Sequence changes at the interface of an antibody Fv with a Mesorhizobium TonB C-terminal domain-containing protein

Target sequence: MRAVVVLGLIICAGTARASELEVLLSEKIGGCLVIPVDIATPFKVTFEVTLDKADKAQTVAVVAYEPLSESMAKAAPILAHGVKRCWPQGIKTNPVRFTFSMDE

Starting Fv: VH: EVQLQQSGPELVKPGASVKISCKASGYTSTYSTINWVKQSHGKSLEWIGDIGTRSGSTSYNQKFKARATLTVDKSSSTAYMELRSLTSEDSAVYYCVKVGWPREDDYNNDVWGTGTTVTVSS VL: DIVMTQSPASLAVSLGQRATISCRASKSDDDDGYDYLHWYQQKPGQPPKLLIYLASNLESGVPVRFSGSGSGTDFTLNIHPVEEEDVATYYCQHHSADQWTFGSGTKLEIK

Predicted starting complex, target first:
Amino acid sequence: MRAVVVLGLIICAGTARASELEVLLSEKIGGCLVIPVDIATPFKVTFEVTLDKADKAQTVAVVAYEPLSESMAKAAPILAHGVKRCWPQGIKTNPVRFTFSMDE
Amino acid sequence: EVQLQQSGPELVKPGASVKISCKASGYTSTYSTINWVKQSHGKSLEWIGDIGTRSGSTSYNQKFKARATLTVDKSSSTAYMELRSLTSEDSAVYYCVKVGWPREDDYNNDVWGTGTTVTVSS
Amino acid sequence: DIVMTQSPASLAVSLGQRATISCRASKSDDDDGYDYLHWYQQKPGQPPKLLIYLASNLESGVPVRFSGSGSGTDFTLNIHPVEEEDVATYYCQHHSADQWTFGSGTKLEIK
Repeated sequence: MRAVVVLGLIICAGTARASELEVLLSEKIGGCLVIPVDIATPFKVTFEVTLDKADKAQTVAVVAYEPLSESMAKAAPILAHGVKRCWPQGIKTNPVRFTFSMDE
Repeated sequence: EVQLQQSGPELVKPGASVKISCKASGYTSTYSTINWVKQSHGKSLEWIGDIGTRSGSTSYNQKFKARATLTVDKSSSTAYMELRSLTSEDSAVYYCVKVGWPREDDYNNDVWGTGTTVTVSS
Repeated sequence: DIVMTQSPASLAVSLGQRATISCRASKSDDDDGYDYLHWYQQKPGQPPKLLIYLASNLESGVPVRFSGSGSGTDFTLNIHPVEEEDVATYYCQHHSADQWTFGSGTKLEIK
């Protein structure tokens, strides 16, 4: 069973090193985020994170999720809360859109 | 299975520095952090900070930030914690802790190192 | 900064009885829907081992006689029935990307 963070389409150009940001988010979110029980795999959730002036996560919006099910509709906001709590120090990119996925 | 082997016990004098190693096996295919935790006299646990094993990006507990340095050597799969300006209050067992999504089935699994005892003698 | 207060500091319980350990956070995060509160068991000479995550979820391989409850600022670990192998120190932990904060620990002994 694997989890991975993948940056989505970067619509607001200016993310200079997307692969470095993906690595950083994969490590820091993976080292902190706790997955609620009873979520069936595979699943994906896409988040958009905005930062305040202190570079802390200000908002974490659920942009999309798969599968389109009642269980994912309930789980996605819980995962968004975890993303906000687990947002690492040092990220300057604002906003960040990324997809968290659990395969298999 | 991921295992974390730490360096052996250290006996040092006040004012000196110590650098503790934490070598991972089975580590190279996953994204994770190495966290460092101090345990004084088998009682309280204090988080020192973490480091991303691929990015090298660090976060520190403000209490330790002036005296602690976390690094990784990717080629040897080894993380290091250096603590400077030691006092007797730094005598403790220090643990490294890998957190991240391993290849195993447990979503929320963590792995603790073997522990390194540091004794600061005056 | 959040402070985690555990009580009692030590606890002696007869075999087969219930042990109850509490953990109180100095504040509840405003936008914390929960409960990044975990419980660890540490036996002498060993590193801590995760028992309960997200206040109430059992880690894989942990006996069902362990249970966690609570939310906000007040959390409880229950052990029922207590067995000899449960002699250990128990810690609550709150965490975020920026900080792990442990309680002071509760030493469980058998009467």

The site on this TonB C-terminal domain-containing protein comprised the helical stretch from Val23 to Cys32, the following loop with Val34 and Ile35, a helix bearing His81 and Arg85, and a strand bearing Phe100 and Met102. Binder residues are marked VH or VL, unmarked residues belong to the target, and numbering is sequential along each chain. Initially, CDR-H1 and CDR-H2 gathered around Glu27 and Lys28, CDR-H3 reached the loop and strand, and VL lay against Val34, His81 and Arg85.

All structures were computed, and the effect of each swap was inferred from a prediction model's score for the interface; nothing was measured. Each step was made on the template, the best design up to that point.

In step 1, VH D105N with VL S96A left predicted binding unchanged. Neither Asp nor Asn at VH 105 made a lasting contact, and VL 96 only grazed Arg85 as either Ser or Ala, so there was apparently little to lose.

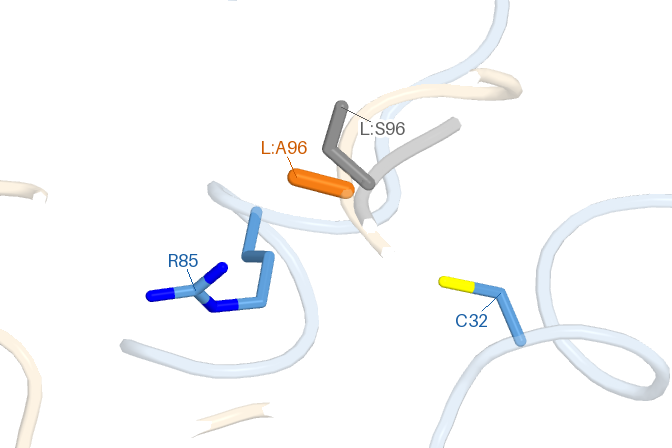
VL S96A beside Cys32 and Arg85, with the old side chain in gray, the new in orange and target residues in blue. Only one of the repeated predictions is pictured each time, with dashes for its possible hydrogen bonds; the text counts only contacts that most of the models share.

Step 2, VH R103L/N108T, was level with the template by the score. VH Asn108 had rested against Val34 and hydrogen-bonded to the Ile35 backbone, while VH Arg103 had brushed Met1. Neither replacement engaged the target steadily, suggesting that these CDR-H3 contacts were dispensable.

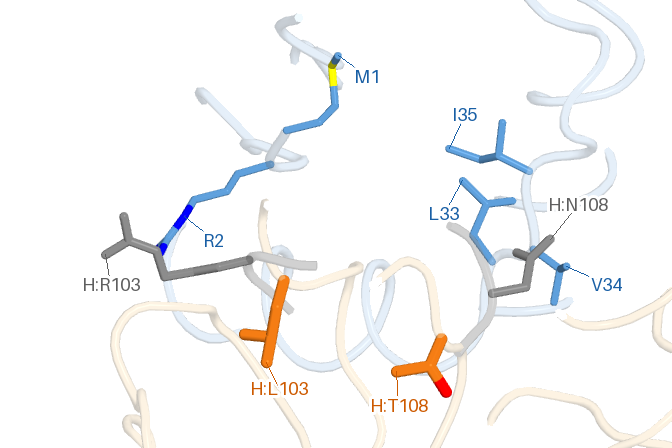
VH R103L/N108T with Met1, Val34 and Ile35.

Predicted binding was also unchanged by VH D50E/W101I in step 3. The pose shifted, but the longer acid at VH 50 kept the salt bridge to Lys28. VH Ile101 retained the tryptophan's contacts with Gly30 and Phe100 and exchanged Ala3 and Val5 for Ile35 and Met102, so an aliphatic group seemed adequate for this nonpolar patch.

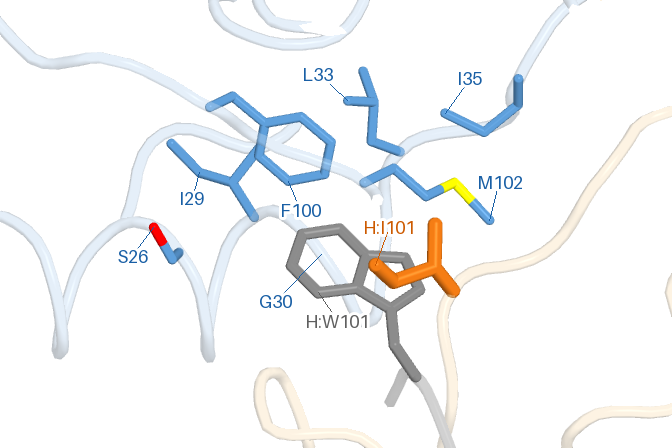
VH W101I with Gly30, Ile35, Phe100 and Met102.

Step 4, VH R103Q/Y107R, made no appreciable difference to the score. VH Gln103 skimmed Met1 as the arginine had. VH Arg107 kept Met1 but gave up the tyrosine's packing against Ile35 and Met102. The starting Fv remained the template.

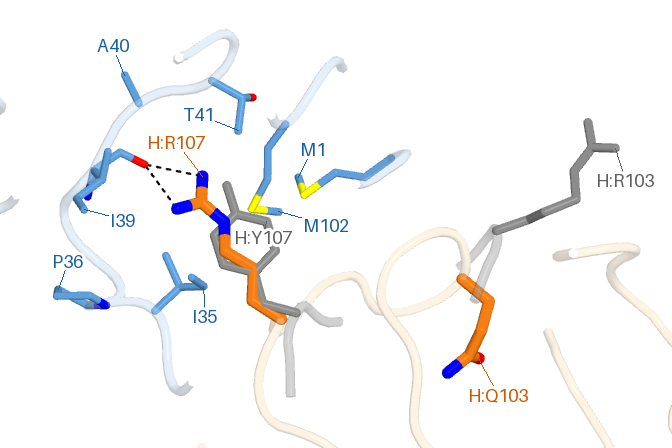
VH R103Q/Y107R with Met1, Ile35 and Met102.

In step 5, VH R54Y/P102R was predicted to improve binding and became the template. VH Pro102 had hardly reached Met1. In a shifted pose, VH Arg102 lay along Cys32, Leu33 and Val34, hydrogen-bonded to the Gly31 backbone and paired its own backbone with that of Ile35, as VH Glu104 now also did. Proline lacks an amide hydrogen and restricts the chain, so replacing it plausibly let CDR-H3 align with the target loop. VH Tyr54 kept the backbone bond to Glu27 and added packing against Val23, and the two swaps were not tested separately.

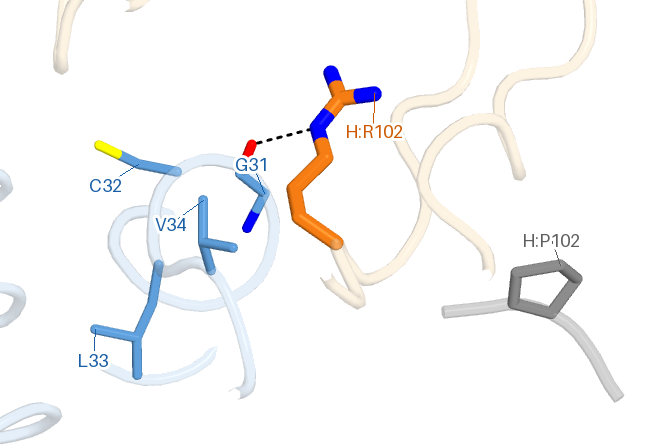
VH P102R with Gly31, Cys32, Leu33 and Val34, the old binder superposed on the new pose.

Step 6, VL Y36M/D98K, was neither superior nor inferior by the score. VL Met36 covered Arg85 as the tyrosine had. VL Lys98 lost the aspartate's hydrogen bond to Gln89 and approached the similarly charged Lys56, and the salt bridge from VL Asp29 to Arg85 disappeared. New contacts of VH Trp101 with Ser26, Phe100 and Ser101 may have compensated.

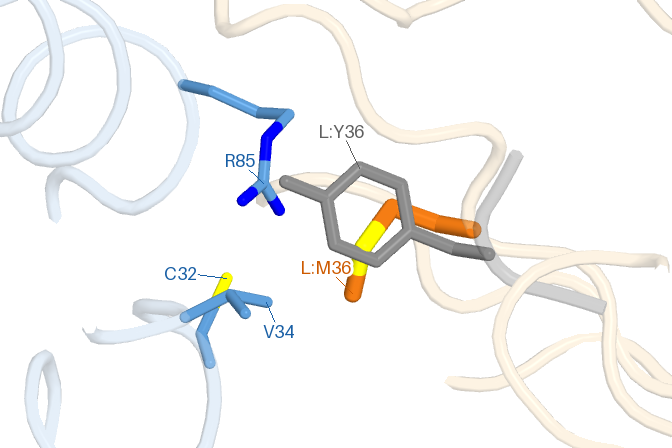
VL Y36M with Cys32, Val34 and Arg85.

Step 7 combined VH W101F with VL S96G/A97P; predicted binding was improved, and all three were carried forward. VH Trp101 had only grazed Gly30 in the template, whereas the smaller phenyl ring settled against Met1 and Met102. In CDR-L3, VL Pro97 met Arg85 where the alanine had met Cys86, and VL Gly96 stayed peripheral. A closer nonpolar fit or a reshaped CDR-L3 could each have been responsible.

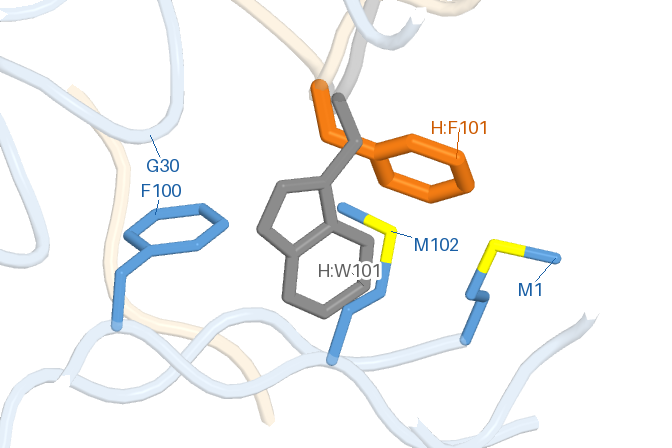
VH W101F with Met1, Gly30, Phe100 and Met102.

With VH S32I/Y54F/S57I in step 8, predicted binding stayed about the same. VH Phe54 picked up Val23 and VH Ile57 leaned on Leu24, while VH 32 remained at the fringe of Glu27. Extra hydrophobic contact at this end of the helix brought no evident benefit.

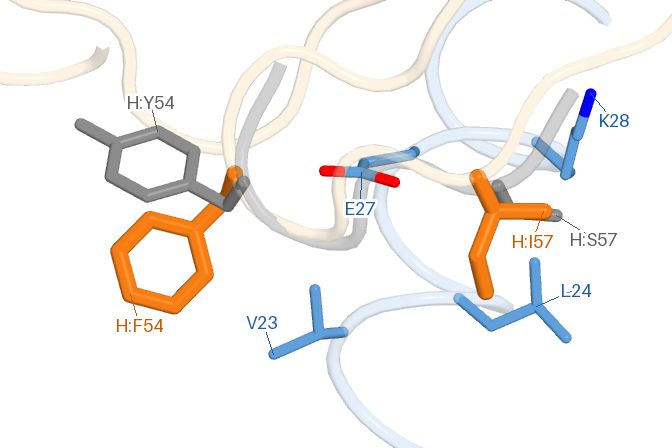
VH Y54F/S57I with Val23, Leu24, Glu27 and Lys28.

Step 9, VH R102V/D105V with VL L54V, was predicted to impair binding severely. VH Val102 lost the bonds to Gly31 and Ile35, and VH Val105 lost the aspartate's contact with Val37. The pose moved, and VH Arg103 and VH Glu104 also released Ile35, although VL Val54 packed closer to Val34. Detachment of CDR-H3 from the target loop was the likely cause.

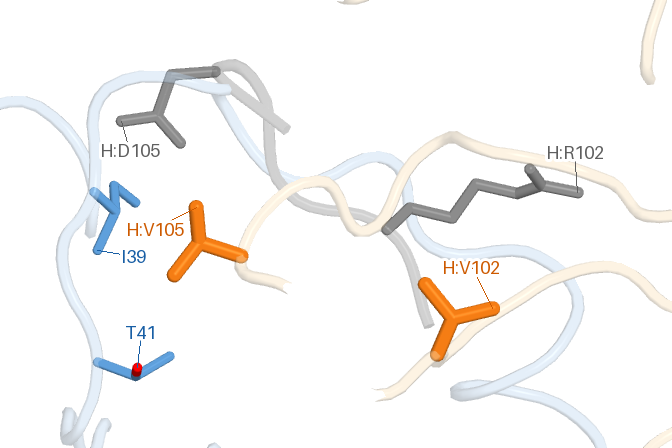
VH R102V/D105V with Ile39 and Thr41, the old binder superposed on the new pose.

In step 10, VH Y54R with VL G33F was superior by the score and became the template. VL Gly33 had made no stable contact, but phenylalanine extended CDR-L1 onto Ile78 and His81, both suitable partners for an aromatic ring. The restored VH Arg54 touched Val23 and kept its backbone bond to Glu27, while VH Ser57 and VH Ser59 regained hydrogen bonds to Lys28. Either region may have supplied the gain.

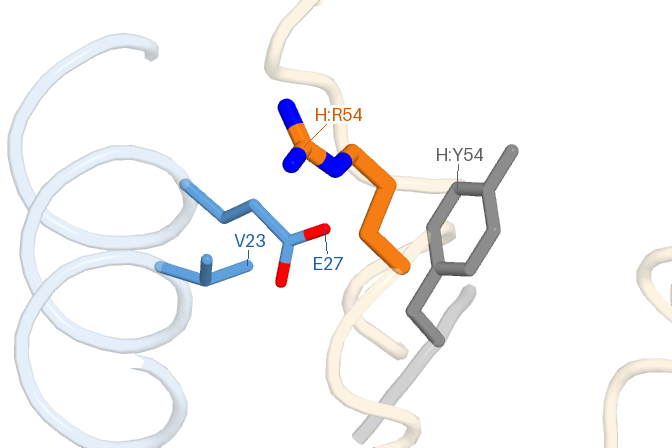
VH Y54R with Val23 and Glu27.

Step 11, VH S32T with VL F33R, left predicted binding unchanged. VH Thr32 remained marginal to Glu27. VL Arg33 lost His81 but still lay against Ile78, presumably through its aliphatic stem, which suggested that a ring was not essential there.

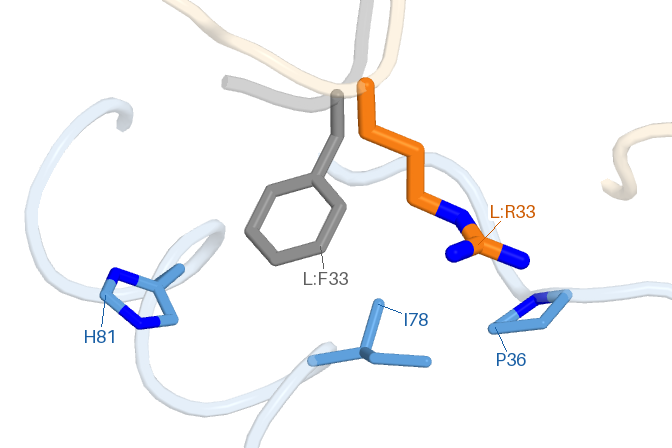
VL F33R with Pro36, Ile78 and His81.

Predicted binding was reduced by VH T33I/R102P in step 12. VH Ile33 added Lys28 and Gly31 to the threonine's contact with Glu27. VH Pro102, however, only skirted the target loop, without the bonds to Gly31 and Ile35, and VH Phe101 slipped off Ile35. Together with steps 5 and 9, this implicated VH Arg102, though none of these changed it alone.

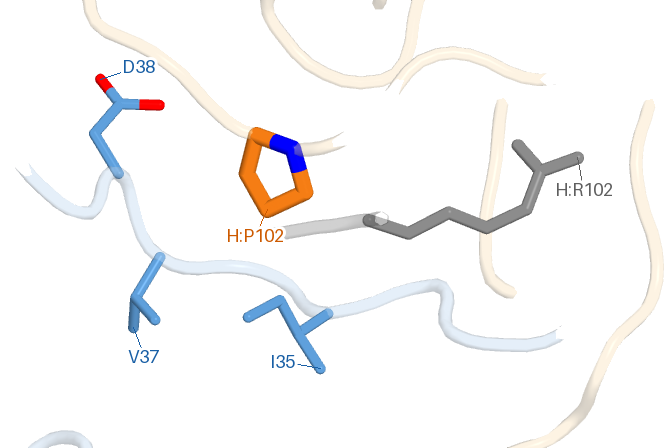
VH R102P with Ile35, Val37 and Asp38, the old binder superposed on the new pose.

Step 13, VH I51G/G52P, was far inferior by the score. The original residues had touched the helix only lightly, around Glu27 and Lys28, and their replacements made no steady contact. VH Thr53 gained contacts with Glu27, but VH Tyr31 lost Val23 and Glu27, and VH Thr33 lost Glu27. The swaps probably distorted CDR-H2 and displaced the neighbouring CDR-H1.

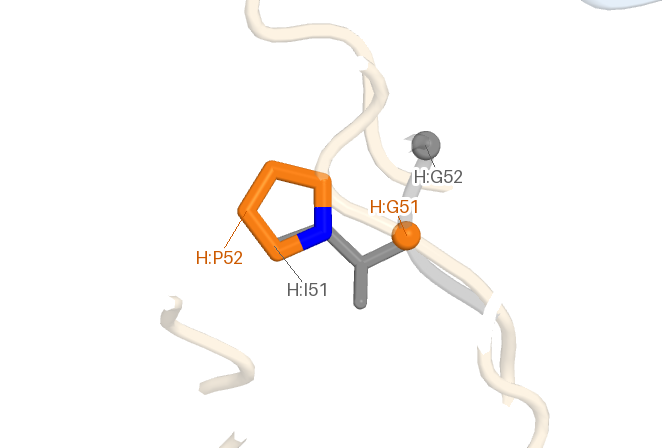
VH I51G/G52P, the old binder superposed on the new pose, with no target residue near enough to be drawn.

In step 14, VH S57T/Y107L was predicted to impair binding. VH Thr57 preserved the serine's interactions with Leu24 and Lys28 and added packing against the latter, while VH Leu107 lost only a glancing contact with Val34. The contacts did not explain the decline.

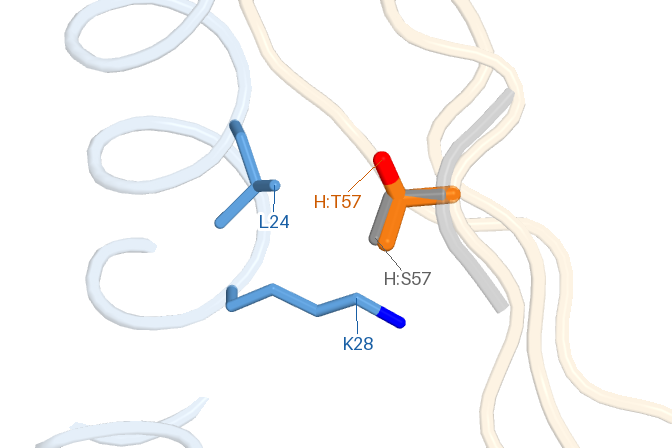
VH S57T with Leu24 and Lys28.

Step 15, VH G52S with VL Y34W, greatly reduced predicted binding. VH Ser52 pressed against Glu27, and VL Trp34 kept Val34 while adding Ile78, so lost contacts were not the explanation. As in step 13, removing VH Gly52 may have strained a position that needed glycine's small size or backbone freedom, although the bulkier tryptophan could also have contributed.

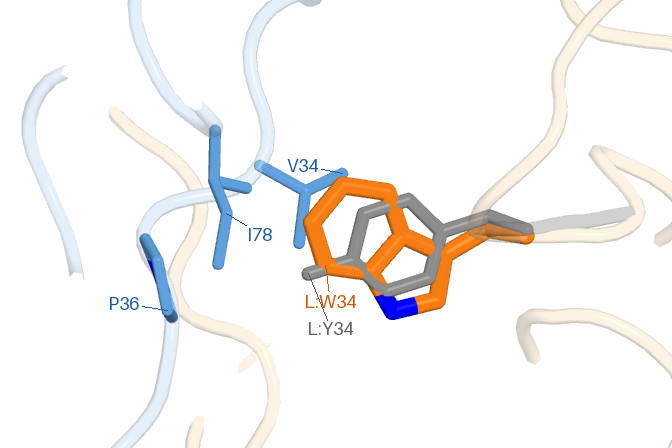
VL Y34W with Val34, Pro36 and Ile78.

Step 16, VH F101I/E104Y with VL H95I, matched the template by the score and was not retained. VH Ile101 covered the same patch as phenylalanine: Gly30, Ile35, Phe100 and Met102. VH Tyr104 and VL Ile95 kept their respective bonds to Ile35 and Arg85. Both bonds used the binder's backbone, which probably explained the tolerance for such different side chains.

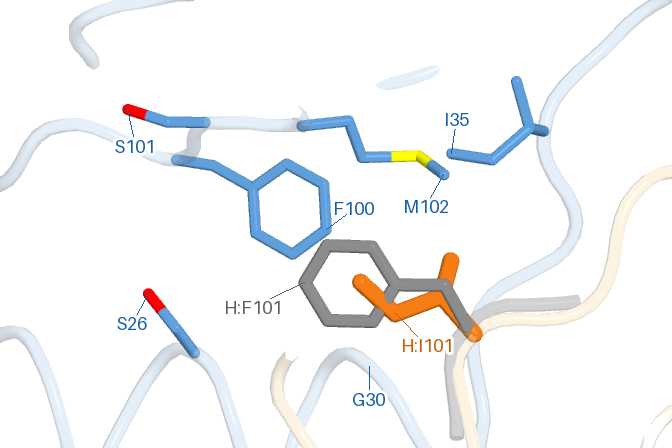
VH F101I with Gly30, Ile35, Phe100 and Met102.

The best design was that of step 10, which was far superior to the start by the score and differed from it by VH W101F/P102R and VL G33F/S96G/A97P.

Final Fv: VH: EVQLQQSGPELVKPGASVKISCKASGYTSTYSTINWVKQSHGKSLEWIGDIGTRSGSTSYNQKFKARATLTVDKSSSTAYMELRSLTSEDSAVYYCVKVGFRREDDYNNDVWGTGTTVTVSS VL: DIVMTQSPASLAVSLGQRATISCRASKSDDDDFYDYLHWYQQKPGQPPKLLIYLASNLESGVPVRFSGSGSGTDFTLNIHPVEEEDVATYYCQHHGPDQWTFGSGTKLEIK

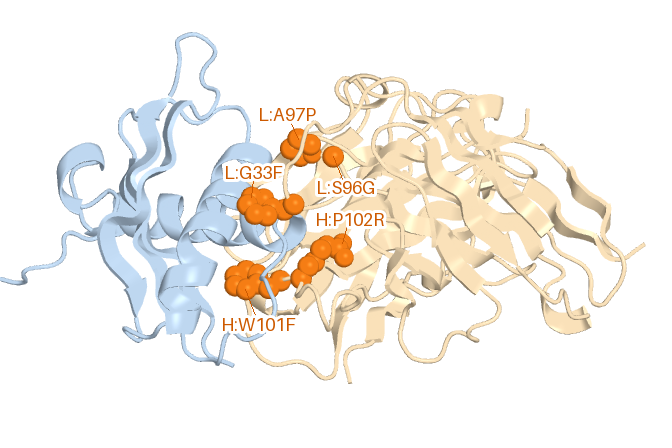
The final complex, with the target in pale blue, the binder in pale orange and side chains that differ from the start as orange spheres.

Overall, the predictions favored a CDR-H3 paired with the Ile35 backbone through VH 102 and VH 104, with arginine at VH 102 also bonding to Gly31, and a nonpolar Phe or Ile at VH 101 facing Phe100 and Met102. The favored interface held Lys28 with an acid at VH 50, and Glu27 and Lys28 with hydrogen bonds from CDR-H2. On the other helix, it placed a large side chain, Phe or Arg, at VL 33 against Ile78, with VL Asp29 and VL Pro97 beside Arg85. Added hydrophobic contact was not reliably rewarded. Although drawn from combined swaps, the predictions argued against Val or Pro at VH 102, the pair VH S57T/Y107L, and replacing VH Gly52.